Binding a MarR family regulator with a nanobody

A surface that mixes glutamates with exposed hydrophobic side chains poses a chemical problem: a binder must cover the greasy patches without stripping water from charges it cannot pair. Here that surface is a mostly helical site on a Bacillus MarR family transcriptional regulator.

Target sequence: MTYFDEVVARLNIDDVSLLTLLQECGANRLIKGMTKEDFKIESVKLDTQFSEATIRSALSKLEALLLIERDSTSKHHKFIITSYGIMALEYHLEGEMI

Starting nanobody: EVQLVESGGGLVQPGGSLRLSCAASGNSRFFFLSIGWVRRAPGKGEELVAYIRVLSGETDYADSVKGRFTISADISKNTAYLQMNSLRVEDTAVYYCAKMLQDDLRYAHHWGQGTLVTVSS

All structures and binding changes come from computation, not laboratory measurement. Numbering is sequential along each chain. Each mutant is built from and compared with the reference, the best design so far, and residues are the binder's unless assigned to the target.

Consider R53S with L55R in CDR2, where both original residues touch target Glu24, and Leu55 also meets target Cys25 and Leu46. Relative to the reference, predicted affinity is lowered. No reliable pose emerges, so neither swap can be singled out.

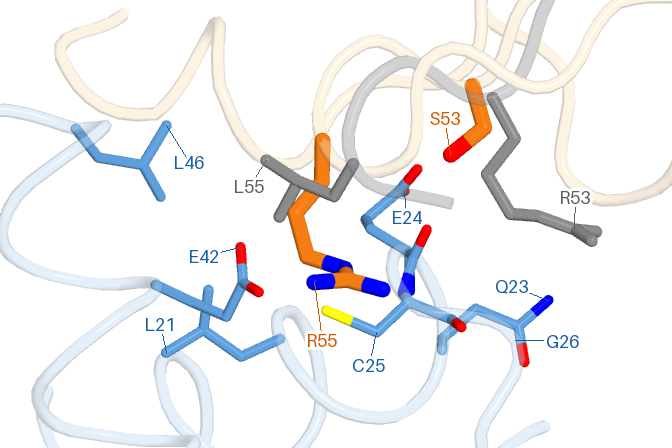
R53S and L55R overlaid on the reference pose near target Glu24, Cys25 and Leu46, with old side chains gray, new ones orange and target residues blue. Here and below, any dashes link polar atoms that lie close in one sampled model; a bond that most other predictions lack is treated as absent in the text.

R29G and S34R replace CDR1 residues that hydrogen-bond to target Thr48 and Glu24, respectively. This mutant is predicted to bind less tightly than the reference. Its placement is uncertain, though losing either bond could matter.

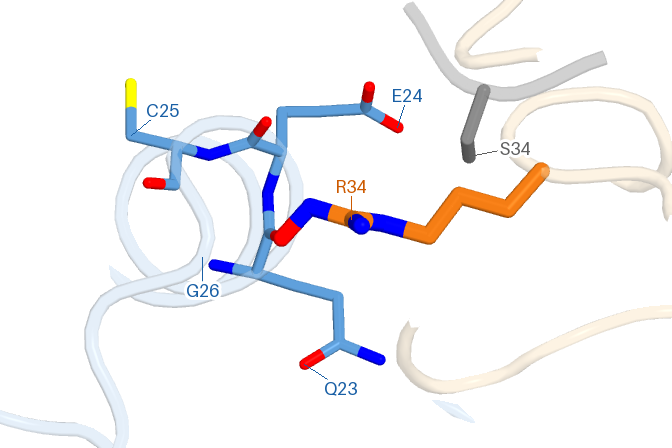
S34R near target Gln23 and Glu24.

R53K alone keeps the positive charge of the arginine lying against target Glu24. Given this swap, the model expects diminished binding. There is no dependable structure to inspect, but charge alone apparently does not make the two residues interchangeable.

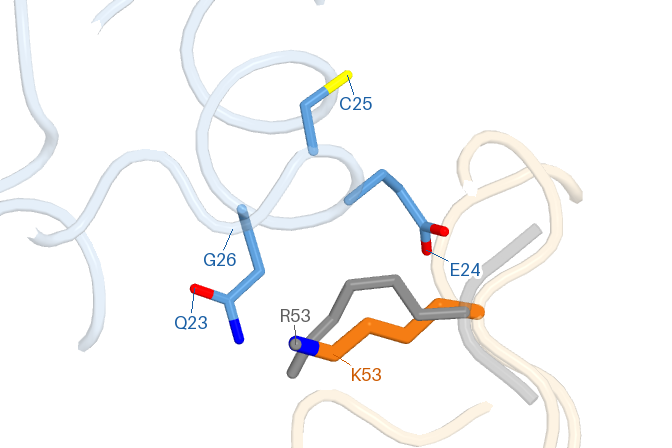
R53K near target Gln23 and Glu24.

Now R53K is paired with S56A, at a serine touching target Cys25. What happens to predicted binding is that it rises sharply, and this mutant becomes the reference. Lys53 hydrogen-bonds to the backbone of target Gln23, the Ala56 backbone bonds to target Glu24 and Lys32, and Glu58 gains salt bridges to target Arg29 and Lys32. Some contacts lapse, including Leu55 with target Leu46. Only S56A separates this mutant from the previous one, so alanine makes the difference when Lys53 is present, perhaps by letting the loop settle closer.

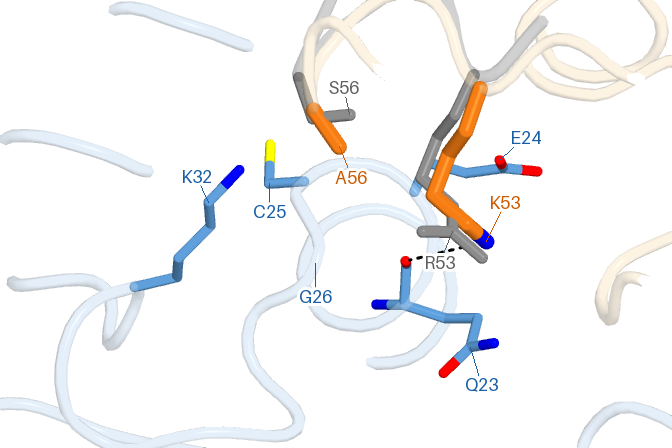
R53K and S56A near target Gln23, Glu24, Cys25 and Lys32.

F31V and F32I shrink two CDR1 phenylalanines that have no consistent target contact. When it comes to this pair, modelled binding gets better, and both swaps are kept. Val31, Val2 and His110 now touch target Met97, which suggests that the smaller residues let their surroundings fit better.

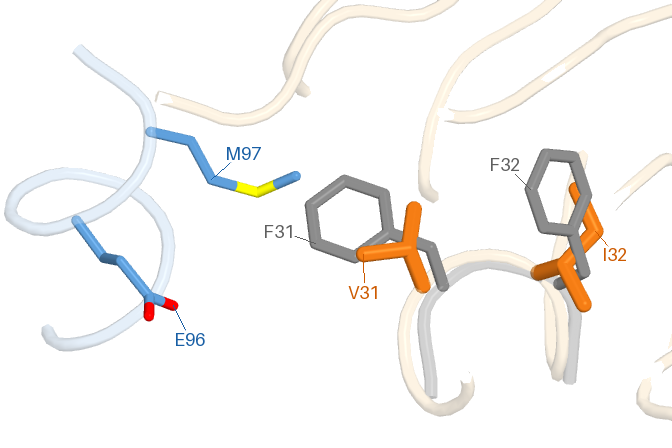
F31V and F32I with target Glu96 and Met97.

L33I and S34G alter a leucine resting on target Glu24 and Leu46 and the serine bonded to that glutamate. Predicted affinity goes down steeply. The model cannot place this mutant with confidence; the missing hydroxyl or isoleucine's different branching may be responsible.

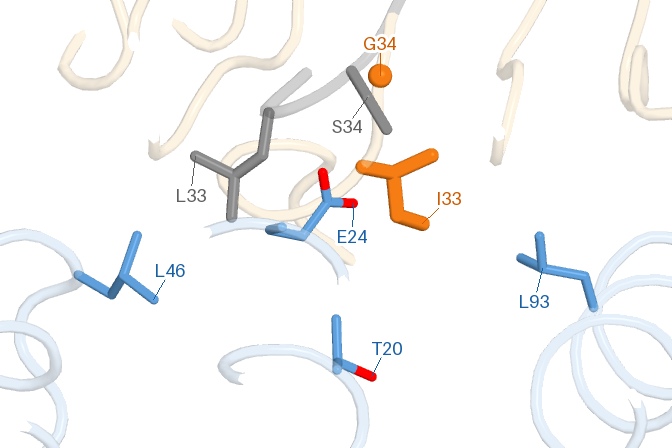
L33I and S34G overlaid on the reference pose near target Glu24 and Leu46.

Consider R29N with K53S. In the reference, Arg29 now forms a salt bridge with target Asp47, while Lys53 contacts target Gln23 and Glu24. Predicted affinity is greatly lowered. The pose is unresolved, but removing two positive charges plausibly hurts against an acidic surface.

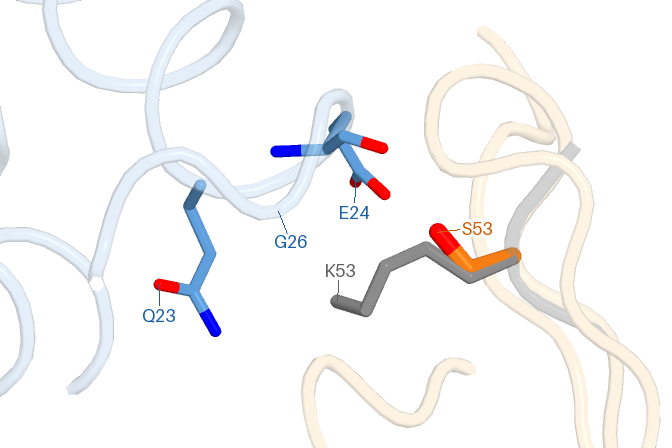
K53S overlaid on the reference pose near target Gln23 and Glu24.

R29Y and S34N change the partners of target Asp47 and Glu24, respectively. The complex is predicted to be far less tight than the reference. Its geometry is unclear, though tyrosine cannot keep the salt bridge and asparagine may fit poorly in serine's space.

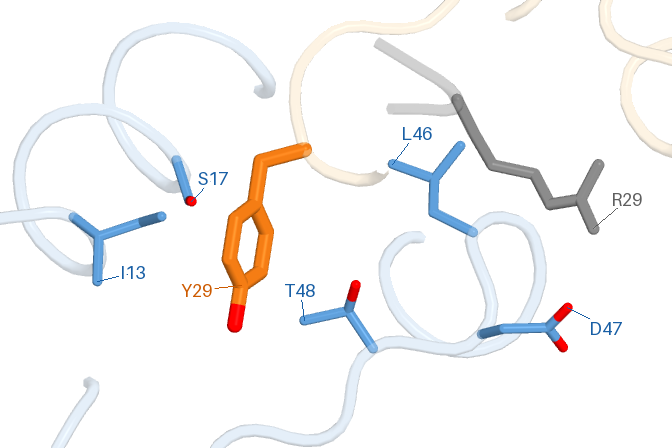
R29Y overlaid on the reference pose near target Leu46, Asp47 and Thr48.

A56E enlarges the alanine against target Glu24 and Cys25, while Q102Y replaces a CDR3 glutamine that touches target Ile86 and hydrogen-bonds to target Glu90. Given these swaps, the model expects greatly diminished binding. Glu56 pairs with target Lys32, but Glu58 loses its bridge to that lysine, and Tyr102 keeps the packing without the hydrogen bond. The new salt bridge seems merely to displace an existing one.

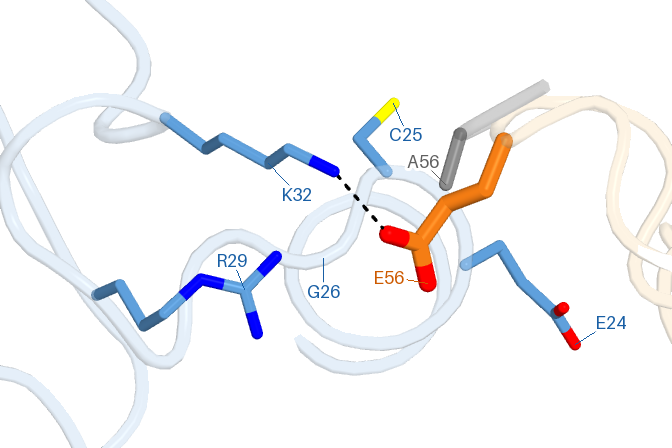
A56E near target Cys25, Gly26 and Lys32.

Y107N and H109L change two CDR3 neighbours of target Glu90: the tyrosine leans on it and the histidine hydrogen-bonds to it. What happens to computed binding is that it goes down. Asn107 only grazes the glutamate, while Leu109 retains packing against target Leu93 and Glu94 but cannot make the bond. The carboxylate is probably left less well satisfied.

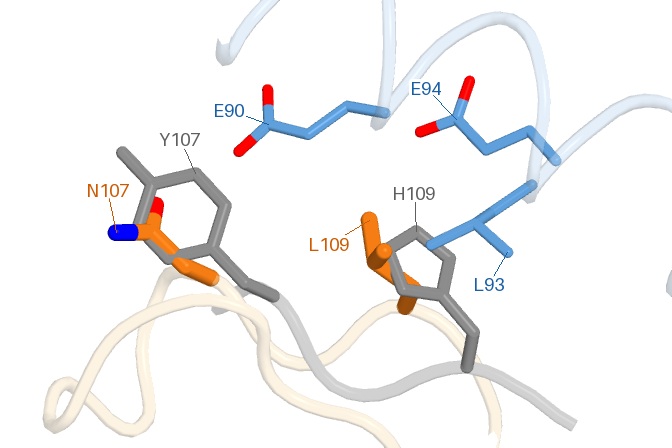
Y107N and H109L near target Glu90, Leu93 and Glu94.

Leu55 lies against target Glu24 and Cys25. When it comes to L55Y, predicted binding gets much worse. No trustworthy pose results, but the larger, more rigid side chain may not fit there.

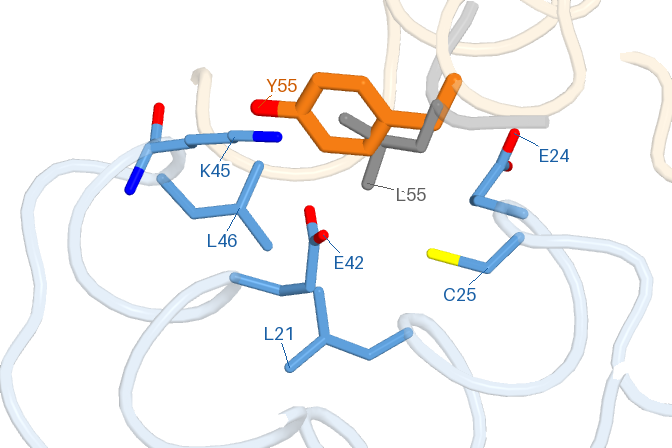
L55Y near target Glu24, Cys25 and Leu46.

S34G removes the hydroxyl bonded to target Glu24, and L101I reshapes a leucine nestled among target Gln23, Leu89, Glu90 and Leu93. Predicted affinity falls sharply, and the new contacts cannot be read reliably. Both mutants containing Gly34 fare badly, which casts suspicion on it without isolating it.

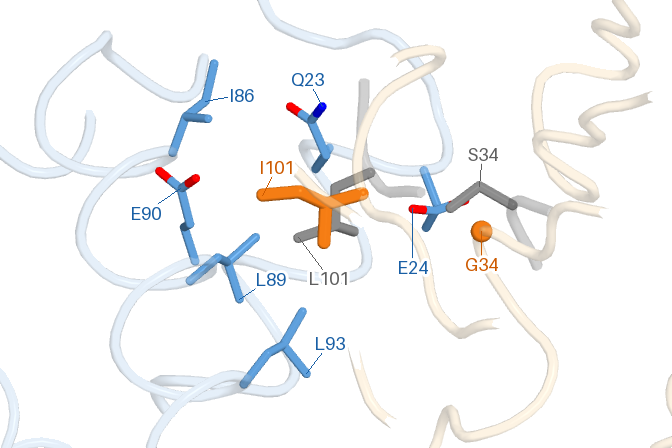
L101I and S34G near target Glu24, Leu89 and Leu93.

Consider A56M, at the alanine beside target Glu24 and Cys25. Relative to the reference, computed affinity is much lower. Methionine reaches target Gly26, but Glu58 loses its bridge to target Lys32 and His109 its hydrogen bond to target Glu90. Charged and neutral replacements at position 56 both accompany loss of that bridge, so size is the likely problem.

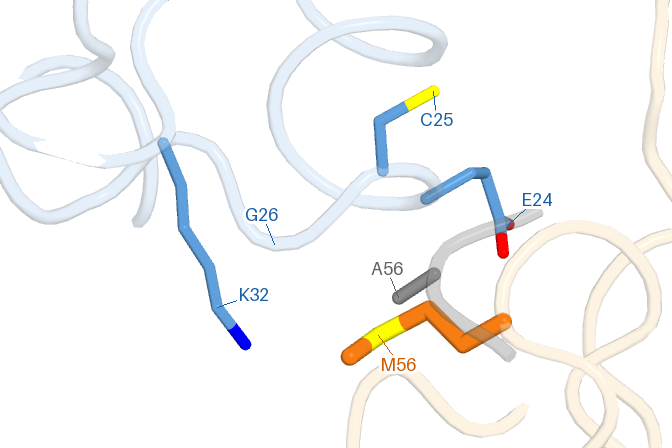
A56M near target Cys25, Gly26 and Lys32.

F30W enlarges the CDR1 ring that sits on target Ser17, Thr20 and Leu46. This mutant is predicted to bind more tightly and becomes the reference. Trp30 keeps those contacts and adds target Leu21 and Thr48, so the broader indole probably covers the patch more fully.

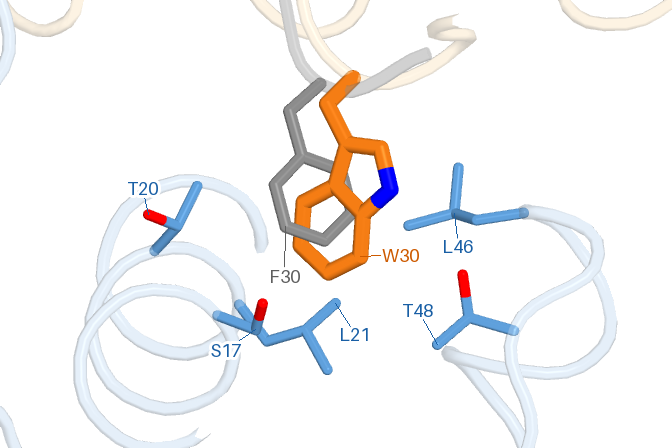
F30W among target Ser17, Thr20, Leu21, Leu46 and Thr48.

W30S removes that indole, and K53I removes the amine bonded to the backbone of target Gln23. Given both, the model expects severely diminished binding. It settles on no clear arrangement, and lost packing or lost hydrogen bonding could each contribute.

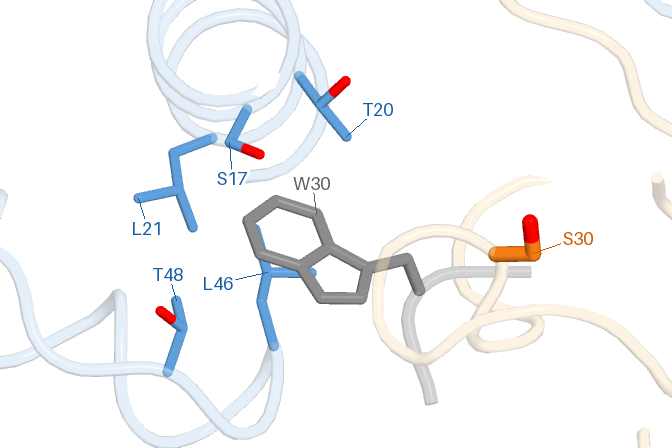
W30S near target Thr20, Leu21 and Leu46.

Q102G deletes the side chain that spans target Ile86 and Glu90. What happens to predicted binding is that it drops a long way. Gly102 holds no lasting contact, and the backbone bond to target Gln23 shifts from Leu101 to Met100. Glutamine likely helps both through its own contacts and by keeping CDR3 less flexible than glycine does.

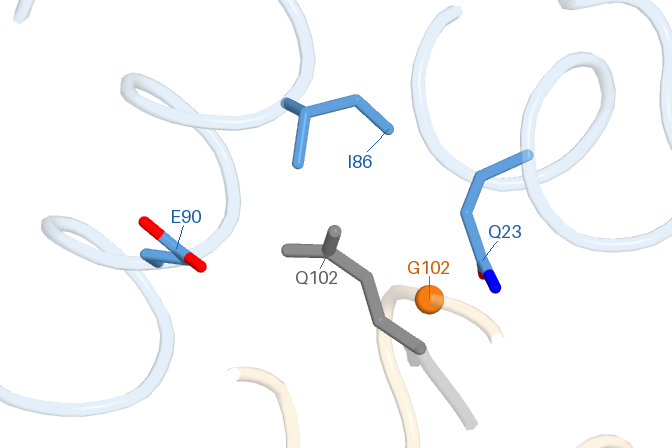
Q102G near target Gln23, Ile86 and Glu90.

L33R and S34H put bulkier residues at two positions that contact target Glu24. When it comes to this pair, modelled binding gets far worse. Without a credible pose the cause is uncertain, but crowding may outweigh any attraction between arginine and glutamate.

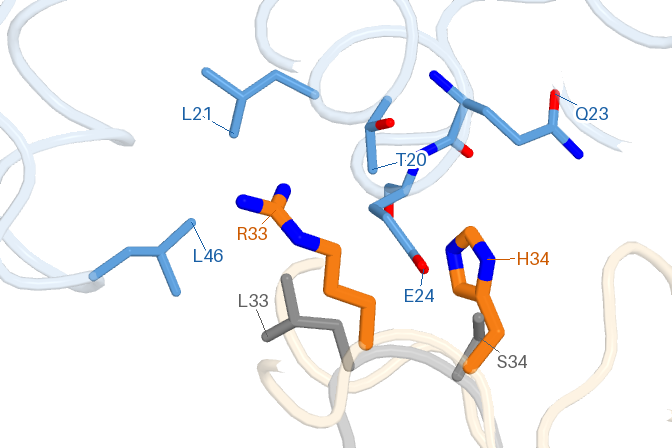
L33R and S34H overlaid on the reference pose near target Glu24 and Leu46.

K53S and K99N replace the lysine bonded to target Gln23 and the lysine salt-bridged to target Glu24. Predicted affinity goes down greatly. The binding geometry is undetermined, but the glutamate presumably suffers from losing both positive neighbours.

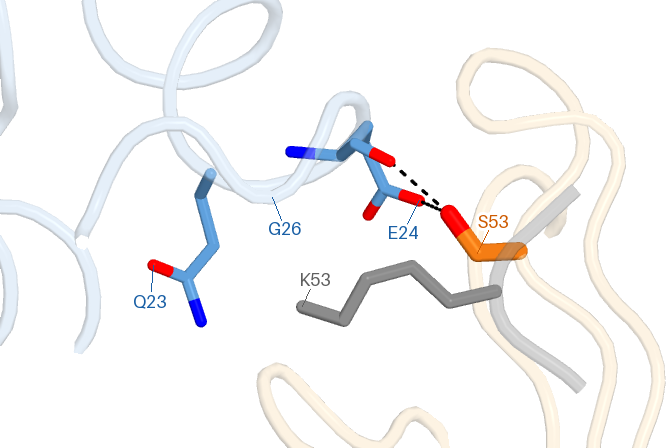
K53S near target Gln23, Glu24 and Gly26.

The best design overall carries F30W, F31V, F32I, R53K and S56A. Its interface is modelled with confidence, and it is predicted to bind far better than the starting nanobody.

Final sequence: EVQLVESGGGLVQPGGSLRLSCAASGNSRWVILSIGWVRRAPGKGEELVAYIKVLAGETDYADSVKGRFTISADISKNTAYLQMNSLRVEDTAVYYCAKMLQDDLRYAHHWGQGTLVTVSS

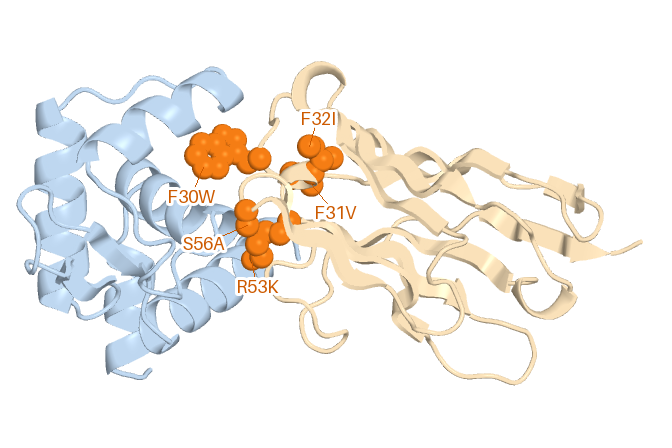
The whole final complex, with the target pale blue, the binder pale orange and side chains that differ from the start as orange spheres.

The predictions favor a binder that surrounds target Glu24 closely, with a small hydrogen-bond donor at Ser34, a positive charge at Lys99 and aliphatic packing from Leu33 and Leu55. Several of these are changed only in pairs, so their individual roles remain inferences. In CDR2, the preferred combination is Lys53 with a small Ala56, which appears to let Glu58 reach target Arg29 and Lys32.

Elsewhere, the predictions favor a broad aromatic ring at position 30 over target Leu21 and Leu46, smaller aliphatic residues at 31 and 32 taken together, and Leu101 against target Leu89 and Leu93. Target Glu90 is best served by polar partners, Gln102 and His109. The changes to avoid are added bulk at 55 or 56, crowding at 33 and 34, and removal of the side chains that pair with the target's glutamates.